Designing a minibinder against a cyanobacterial DUF2007 domain-containing protein

The binder covered a mostly helical surface of the target, a DUF2007 domain-containing protein from Cyanobacteriota. A tryptophan and two leucines formed its nonpolar middle, flanked by histidines, glutamates and a short loop.

Target sequence: MSWITLRTTAMRWEAELMEQVLAAHGIPARIVDLGLTSYMGMGSPAALQVQSAHQWAARLLLSPIEEELESAD

Starting binder, 88 residues: SMSKKQEELLIKKLKLLIEVFSGDYSEEEKKEKLKEFFGDDEEYDEFKEHMKDKGFKDALKQIKESLKKDHPRLAQLIAEFIEVIENQ

The predicted pose of the binder on its target:
């Protein structure tokens, strides 16, 4: 079993949204709190992790969500 | 659930992947056509190795099954991409 970091997020809720999408489609995922103090208390950075064999299937599935988050400024 | 906009974006990506890996393109042409999907040539090469992995195909089958009821066009495209992978 090899977990890899698919991406990091500045806010934990972003990783939770992506985890929920992956889970809805049968892709196991987990969230690791990065444990770093964010300046001014503005975030809870997190790593979204998947199994290495699922990396590209997960990237494909999440790509529309990532594009929407990026375009929202 | 998946919005219509999200579904159409995935349909476009799957159609591109199917075209590239079922067509008669050079490696240079494949990399150029997929440059928006892969950040660099190393990721493209890694993806090509990944396509041989049973776990990747199993994940695609899981996603297809989850989409069959509400997004049958997308599920059908995933099935087509699995066929393309199996012919590599």
């Amino acid at each position: 079993m090899s977990w890899i970091t698919l991406r990091t997020t500045a806010m934990r809720w972003e990783a939770e949204l992506m985890e929920q999408v992956l889970a809805a489609h049968g892709i196991p995922a987990r969230i690791v709190d990065l444990g770093l103090t964010s300046y001014m208390g503005m975030g809870s950075p997190a790593a979204l992790q998947v199994q290495s064999a699922h990396q590209w299937a997960a990237r494909l599935l999440l790509s529309p969500i990532e594009e929407e988050l990026e375009s929202a400024d | 659930s998946m919005s219509k906009k999200q579904e159409e974006l995935l349909i476009k990506k799957l159609k591109l992947l199917i075209e590239v890996f079922s067509g008669d393109y050079s490696e240079e042409e494949k990399k150029e056509k997929l440059k928006e999907f892969f950040g660099d040539d190393e990721e493209y090469d890694e993806f090509k190795e990944h396509m041989k992995d049973k776990g990747f195909k199993d994940a695609l089958k899981q996603i297809k099954e989850s989409l069959k009821k509400d997004h049958p066009r997308l599920a059908q495209l995933i099935a087509e991409f699995i066929e393309v992978i199996e012919n590599q």

At the start, binder helix 1 lay along target L60, S63, P64, E67 and E68. Helices 2 and 3 gathered around target W56, while helix 4 reached target H25, I27, H54, W56, A57 and L61. All structures and outcomes here came from computational prediction, and none was confirmed by experiment. Each candidate added mutations to the working design, meaning the best binder so far, and was compared with it.

1. K61Q/Q62R was predicted to be highly advantageous and became the working design. In helix 4, binder Q62 had only grazed target H25 and G26, whereas the longer arginine donated a hydrogen bond to the G26 backbone. Binder position 61 made no lasting contact either way, so the new bond was the likelier cause, although neither mutation was tested alone.

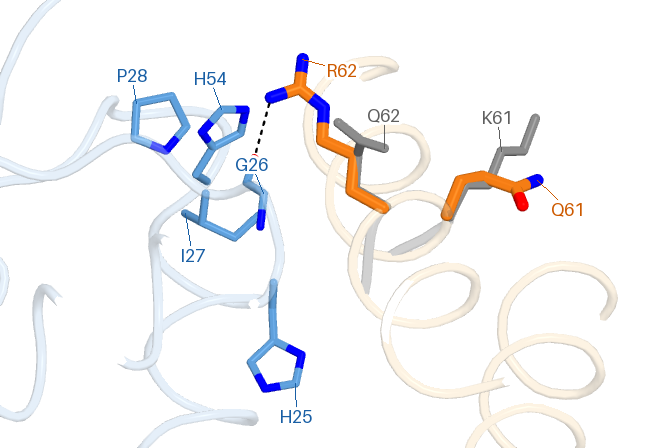
Binder Q62R and K61Q are shown with old side chains in gray, new ones in orange, and target H25, G26, I27, P28 and H54 in blue. Throughout, dashed lines are the polar contacts of just the one model drawn; only those that persist from model to model count as bonds in the text.

2. E43K/I63L made the modelled interaction much weaker. In helix 3, binder E43 had formed a salt bridge with target R59, and lysine put like charges together instead. Leucine at binder position 63 kept target L61 but traded I27 and A57 for H25. Binder H50 also lost its hydrogen bond to the target A53 backbone, while binder R62 gained one to target H54.

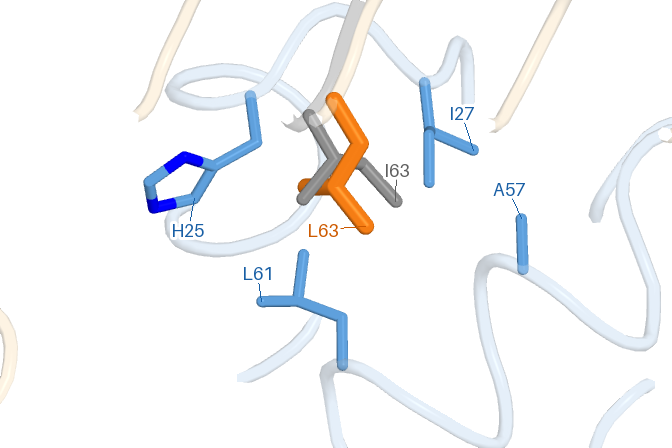
Binder I63L is shown with target H25, I27, A57 and L61.

3. L14Y/I63Y was predicted to be severely damaging. Binder L14 had rested on target L60, and binder I63 on target I27, A57 and L61. The candidate could not be placed reliably, so its contacts were unknown. These aliphatic sites may have lacked room for large rings with polar tips.

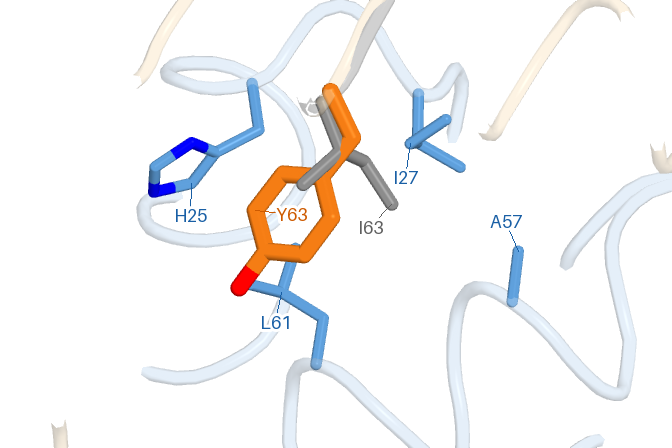
Binder I63Y is overlaid on the earlier design's pose beside target H25, I27, A57 and L61.

4. With F37Y/A59Y, the binder was predicted to bind far more weakly. Binder F37 in helix 2 had touched target L60, and binder A59 in helix 4 had touched target H54. No dependable binding arrangement emerged. Either a hydroxyl beside the leucine or a ring in place of a methyl group could have spoiled the fit.

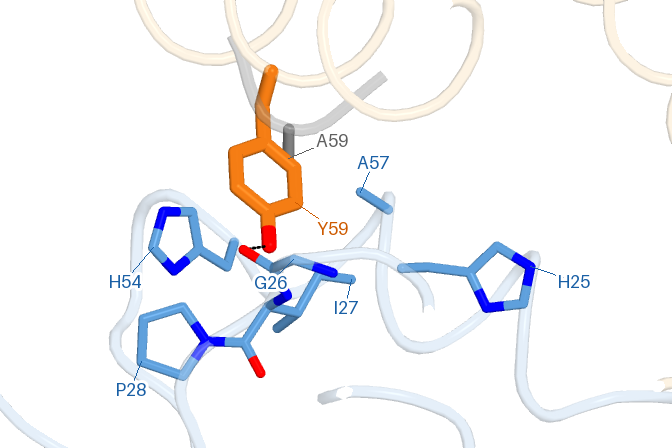
Binder A59Y is shown with target H25, G26, I27, P28, H54 and A57.

5. K13Y/A59M greatly weakened the modelled interaction and left the binder's placement uncertain. Binder K13 had lain against target L60 and S63 while pairing its charge with E67, a salt bridge that tyrosine cannot make. Methionine may also have crowded target H54, where alanine had fitted.

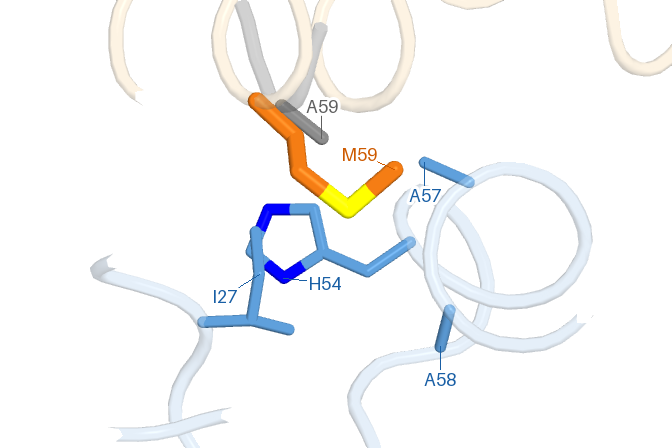
Binder A59M is overlaid on the earlier design's pose near target I27, H54, A57 and A58.

6. F56K/R62K, both in helix 4, was predicted to be very damaging, and no trustworthy complex resulted. Binder F56 had covered target W56 and A57, a nonpolar patch probably ill suited to a charged lysine. At binder position 62, lysine preserved the charge but perhaps not arginine's hydrogen bond to target G26.

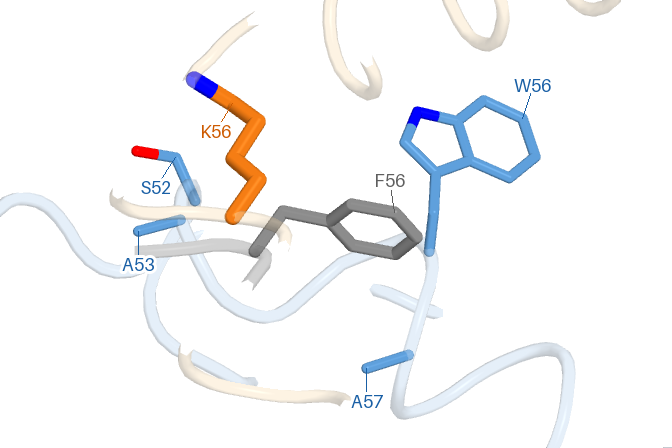
Binder F56K is shown with target S52, A53, W56 and A57.

7. The candidate carrying L10M/L17R in helix 1 was predicted to bind much more weakly. Binder M10 kept leucine's contacts with target L60 and P64 and added L61, while binder position 17 only brushed target L60 before and after. Binder K13, however, lost its contact with target L60. These modest shifts did not readily explain so large a loss.

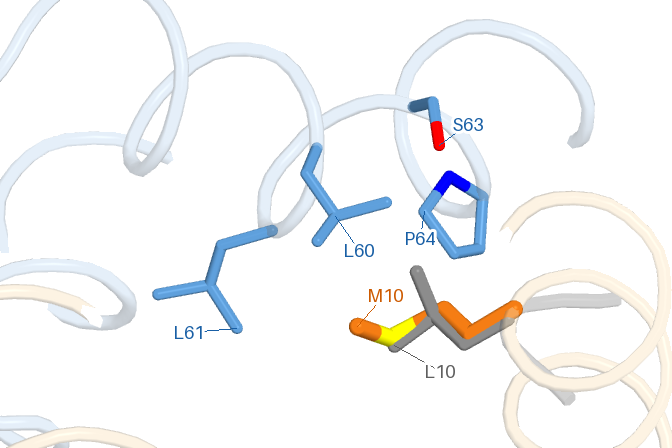
Binder L10M is shown with target L60, L61, S63 and P64.

8. A59V/L67A made the modelled interaction far weaker, with no reliable placement to inspect. Binder A59 had met target H54, and binder L67 had met target H25. Branched valine may have been too bulky, which would fit the tyrosine and methionine candidates at position 59, but shortening L67 could also have contributed.

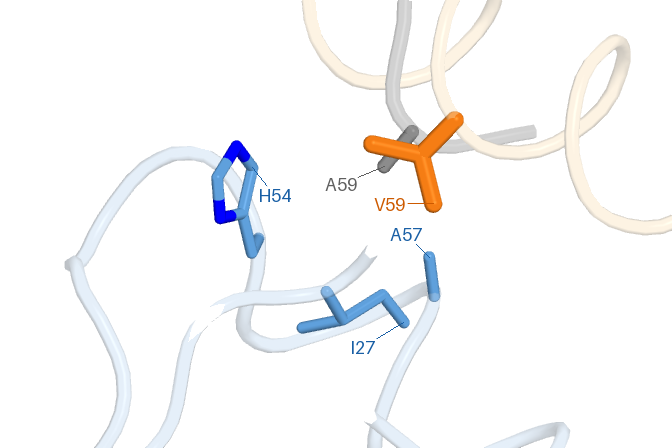
Binder A59V is shown with target I27, H54 and A57.

9. L17I/F47Y was predicted to be strongly damaging. Binder position 17 still only skimmed target L60, and binder Y47 in helix 3 met target W56 as phenylalanine had. The losses lay elsewhere: binder L10 left target P64, and binder H50 lost both its packing and its backbone hydrogen bond with target A53. Small changes in shape may have shifted how the helices sat.

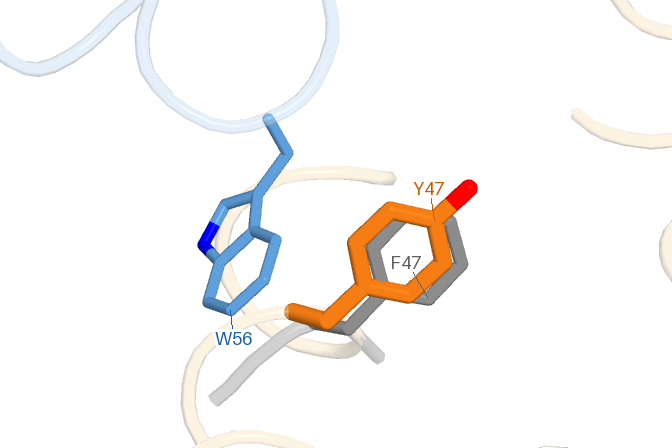
Binder F47Y is shown beside target W56.

10. With L10M/L67Y, the modelled interaction became much weaker. Binder M10 retained target L60 and P64, and binder Y67 reached target L61 as well as the original H25. As in candidate 7, binder K13 came away from target L60, suggesting that the shared methionine disturbed its neighbour on helix 1.

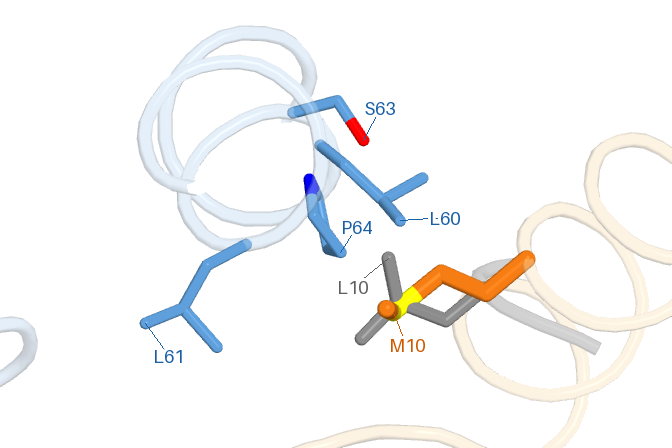
Binder L10M is drawn among target L60, L61, S63 and P64.

11. F38L/L67V was predicted to bind more tightly, and both mutations were carried forward. In helix 2, binder L38 stayed against target W56, and binder F37 now reached that tryptophan too, possibly because the smaller leucine made room. Binder V67 kept only a light touch on target H25, and binder Q6 stopped packing against target E68, so neither of those packing contacts appeared essential.

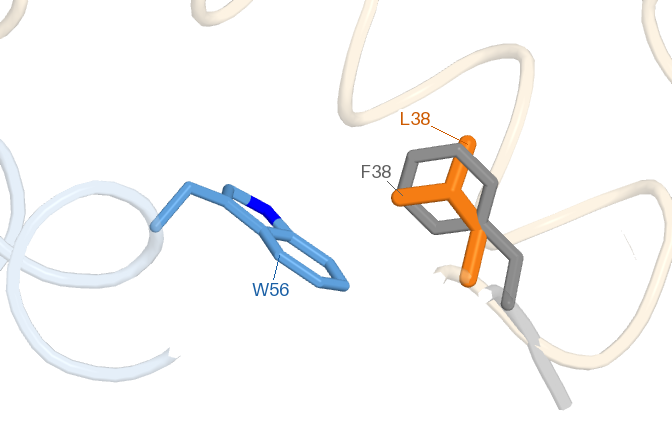
Binder F38L is shown beside target W56.

12. K13Q/F37L weakened the modelled interaction. Binder Q13 made a hydrogen bond to target S63 but gave up lysine's salt bridge to E67 and its contact with L60. Binder L37 held target L60 but no longer reached W56. Although binder L17 settled onto target L60, binder L10 and L14 left it, and binder I63 left target A57. Lost charge pairing and looser nonpolar packing may both have mattered.

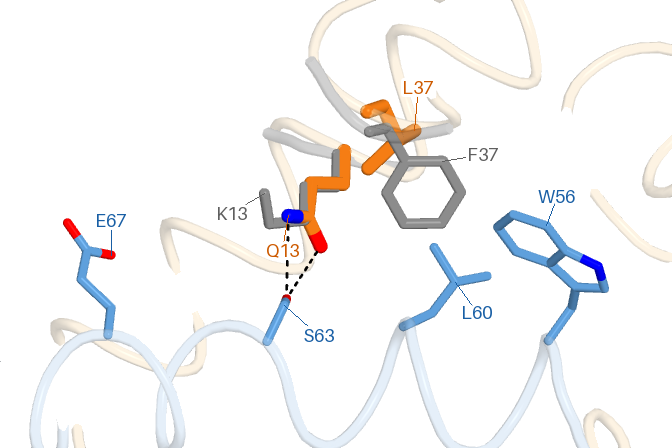
Binder K13Q and F37L are shown with target W56, L60, S63 and E67.

13. L10Y/F47Y was predicted to be highly damaging and yielded no convincing complex. In the working design, binder L10 had nestled against target L60, L61 and P64, and binder F47 against target W56. Tyrosine plausibly brought too much bulk to the former site and an unsatisfied hydroxyl to the latter.

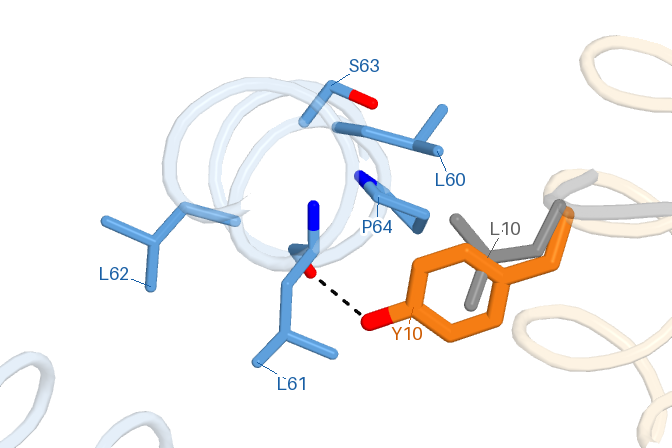
Binder L10Y is shown with target L60, L61, L62, S63 and P64.

14. L9K/D40S strengthened the modelled interaction and entered the working design. In helix 1, binder K9 preserved leucine's contact with target P64 and added a salt bridge to E67. Lysine suits such a border because its hydrocarbon stem can pack while its tip pairs with an acid. Binder loop position 40 had no persistent contact before or after, though removing its negative charge may have helped. Binder H50 also gained contact with target Q55.

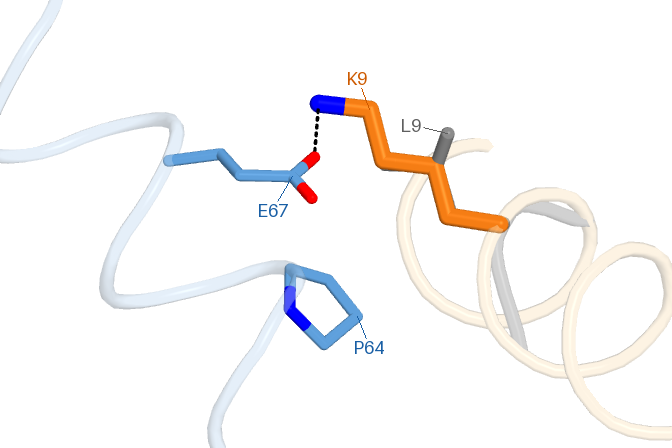
Binder L9K is shown with target P64 and E67.

15. G55K/S66L, both in helix 4, was predicted to bind far more weakly, and its position on the target was unresolved. Binder S66 had touched target H25 and formed a hydrogen bond with it, which a leucine side chain cannot do. Binder G55 had just grazed target A53 and H54, where lysine may not have fitted.

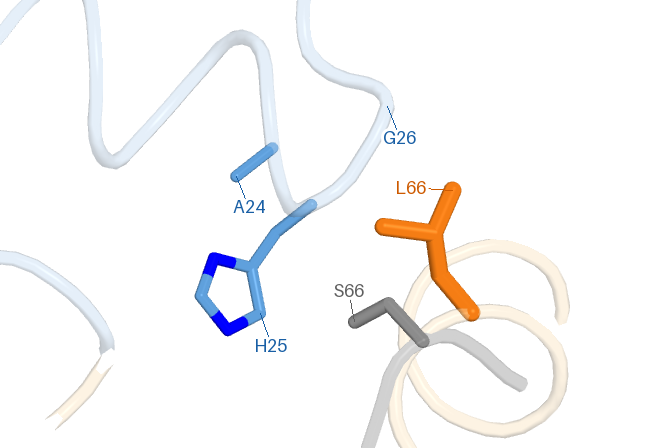
Binder S66L is shown with target A24, H25 and G26.

16. R62Q/I63V was predicted to be severely damaging. Binder Q62 touched target G26 without arginine's backbone hydrogen bond, and the shorter binder V63 kept target I27 and L61 but lost A57. The result agreed with the proposed value of arginine in candidate 1, although the two losses could not be separated.

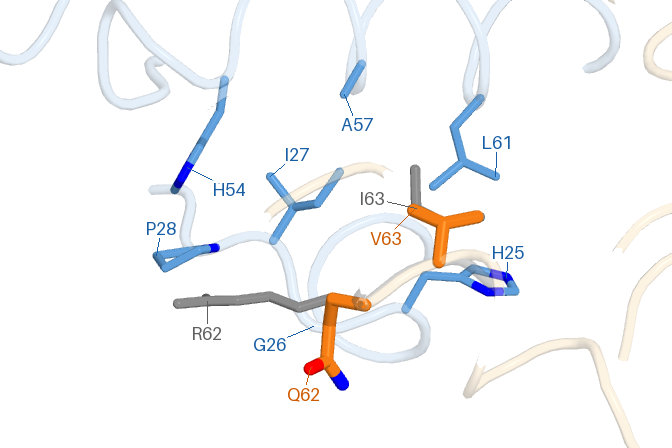
Binder I63V and R62Q are shown with target H25, G26, I27, P28, H54, A57 and L61.

The best design overall was candidate 14, which carried L9K/F38L/D40S/K61Q/Q62R/L67V and was predicted to bind much more tightly than the starting binder.

Final sequence: SMSKKQEEKLIKKLKLLIEVFSGDYSEEEKKEKLKEFLGSDEEYDEFKEHMKDKGFKDALQRIKESVKKDHPRLAQLIAEFIEVIENQ

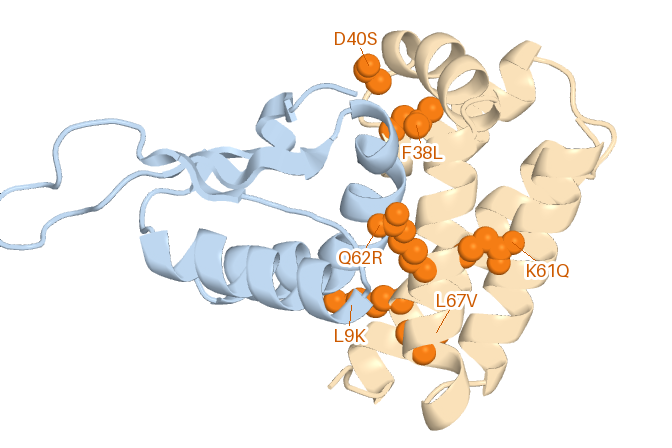
The whole final complex is shown with the target in pale blue, the binder in pale orange, and side chains that differ from the start as orange spheres.

The predictions favored a closely fitted nonpolar centre. Binder F37, L38, F47 and F56 surrounded target W56, binder L10, L14 and F37 covered target L60, and binder I63 spanned target I27, A57 and L61. Around this centre they favored specific polar partners: binder K9 and K13 for target E67, binder R62 and H50 for the backbones of target G26 and A53 respectively, and binder S66 for target H25. Binder E46 also formed a hydrogen bond to target W56.

Because mutations came in pairs, the warnings about single positions remained inferences. On the binder, the predictions favored keeping alanine at 59, isoleucine at 63 and leucine at 10. They disfavored tyrosine in the nonpolar centre, positive charge at binder positions 43 and 56, and the loss of the surrounding salt bridges and backbone hydrogen bonds. Side chains that matched the available space and met a charge or backbone group at the rim generally fared better than those that simply added bulk.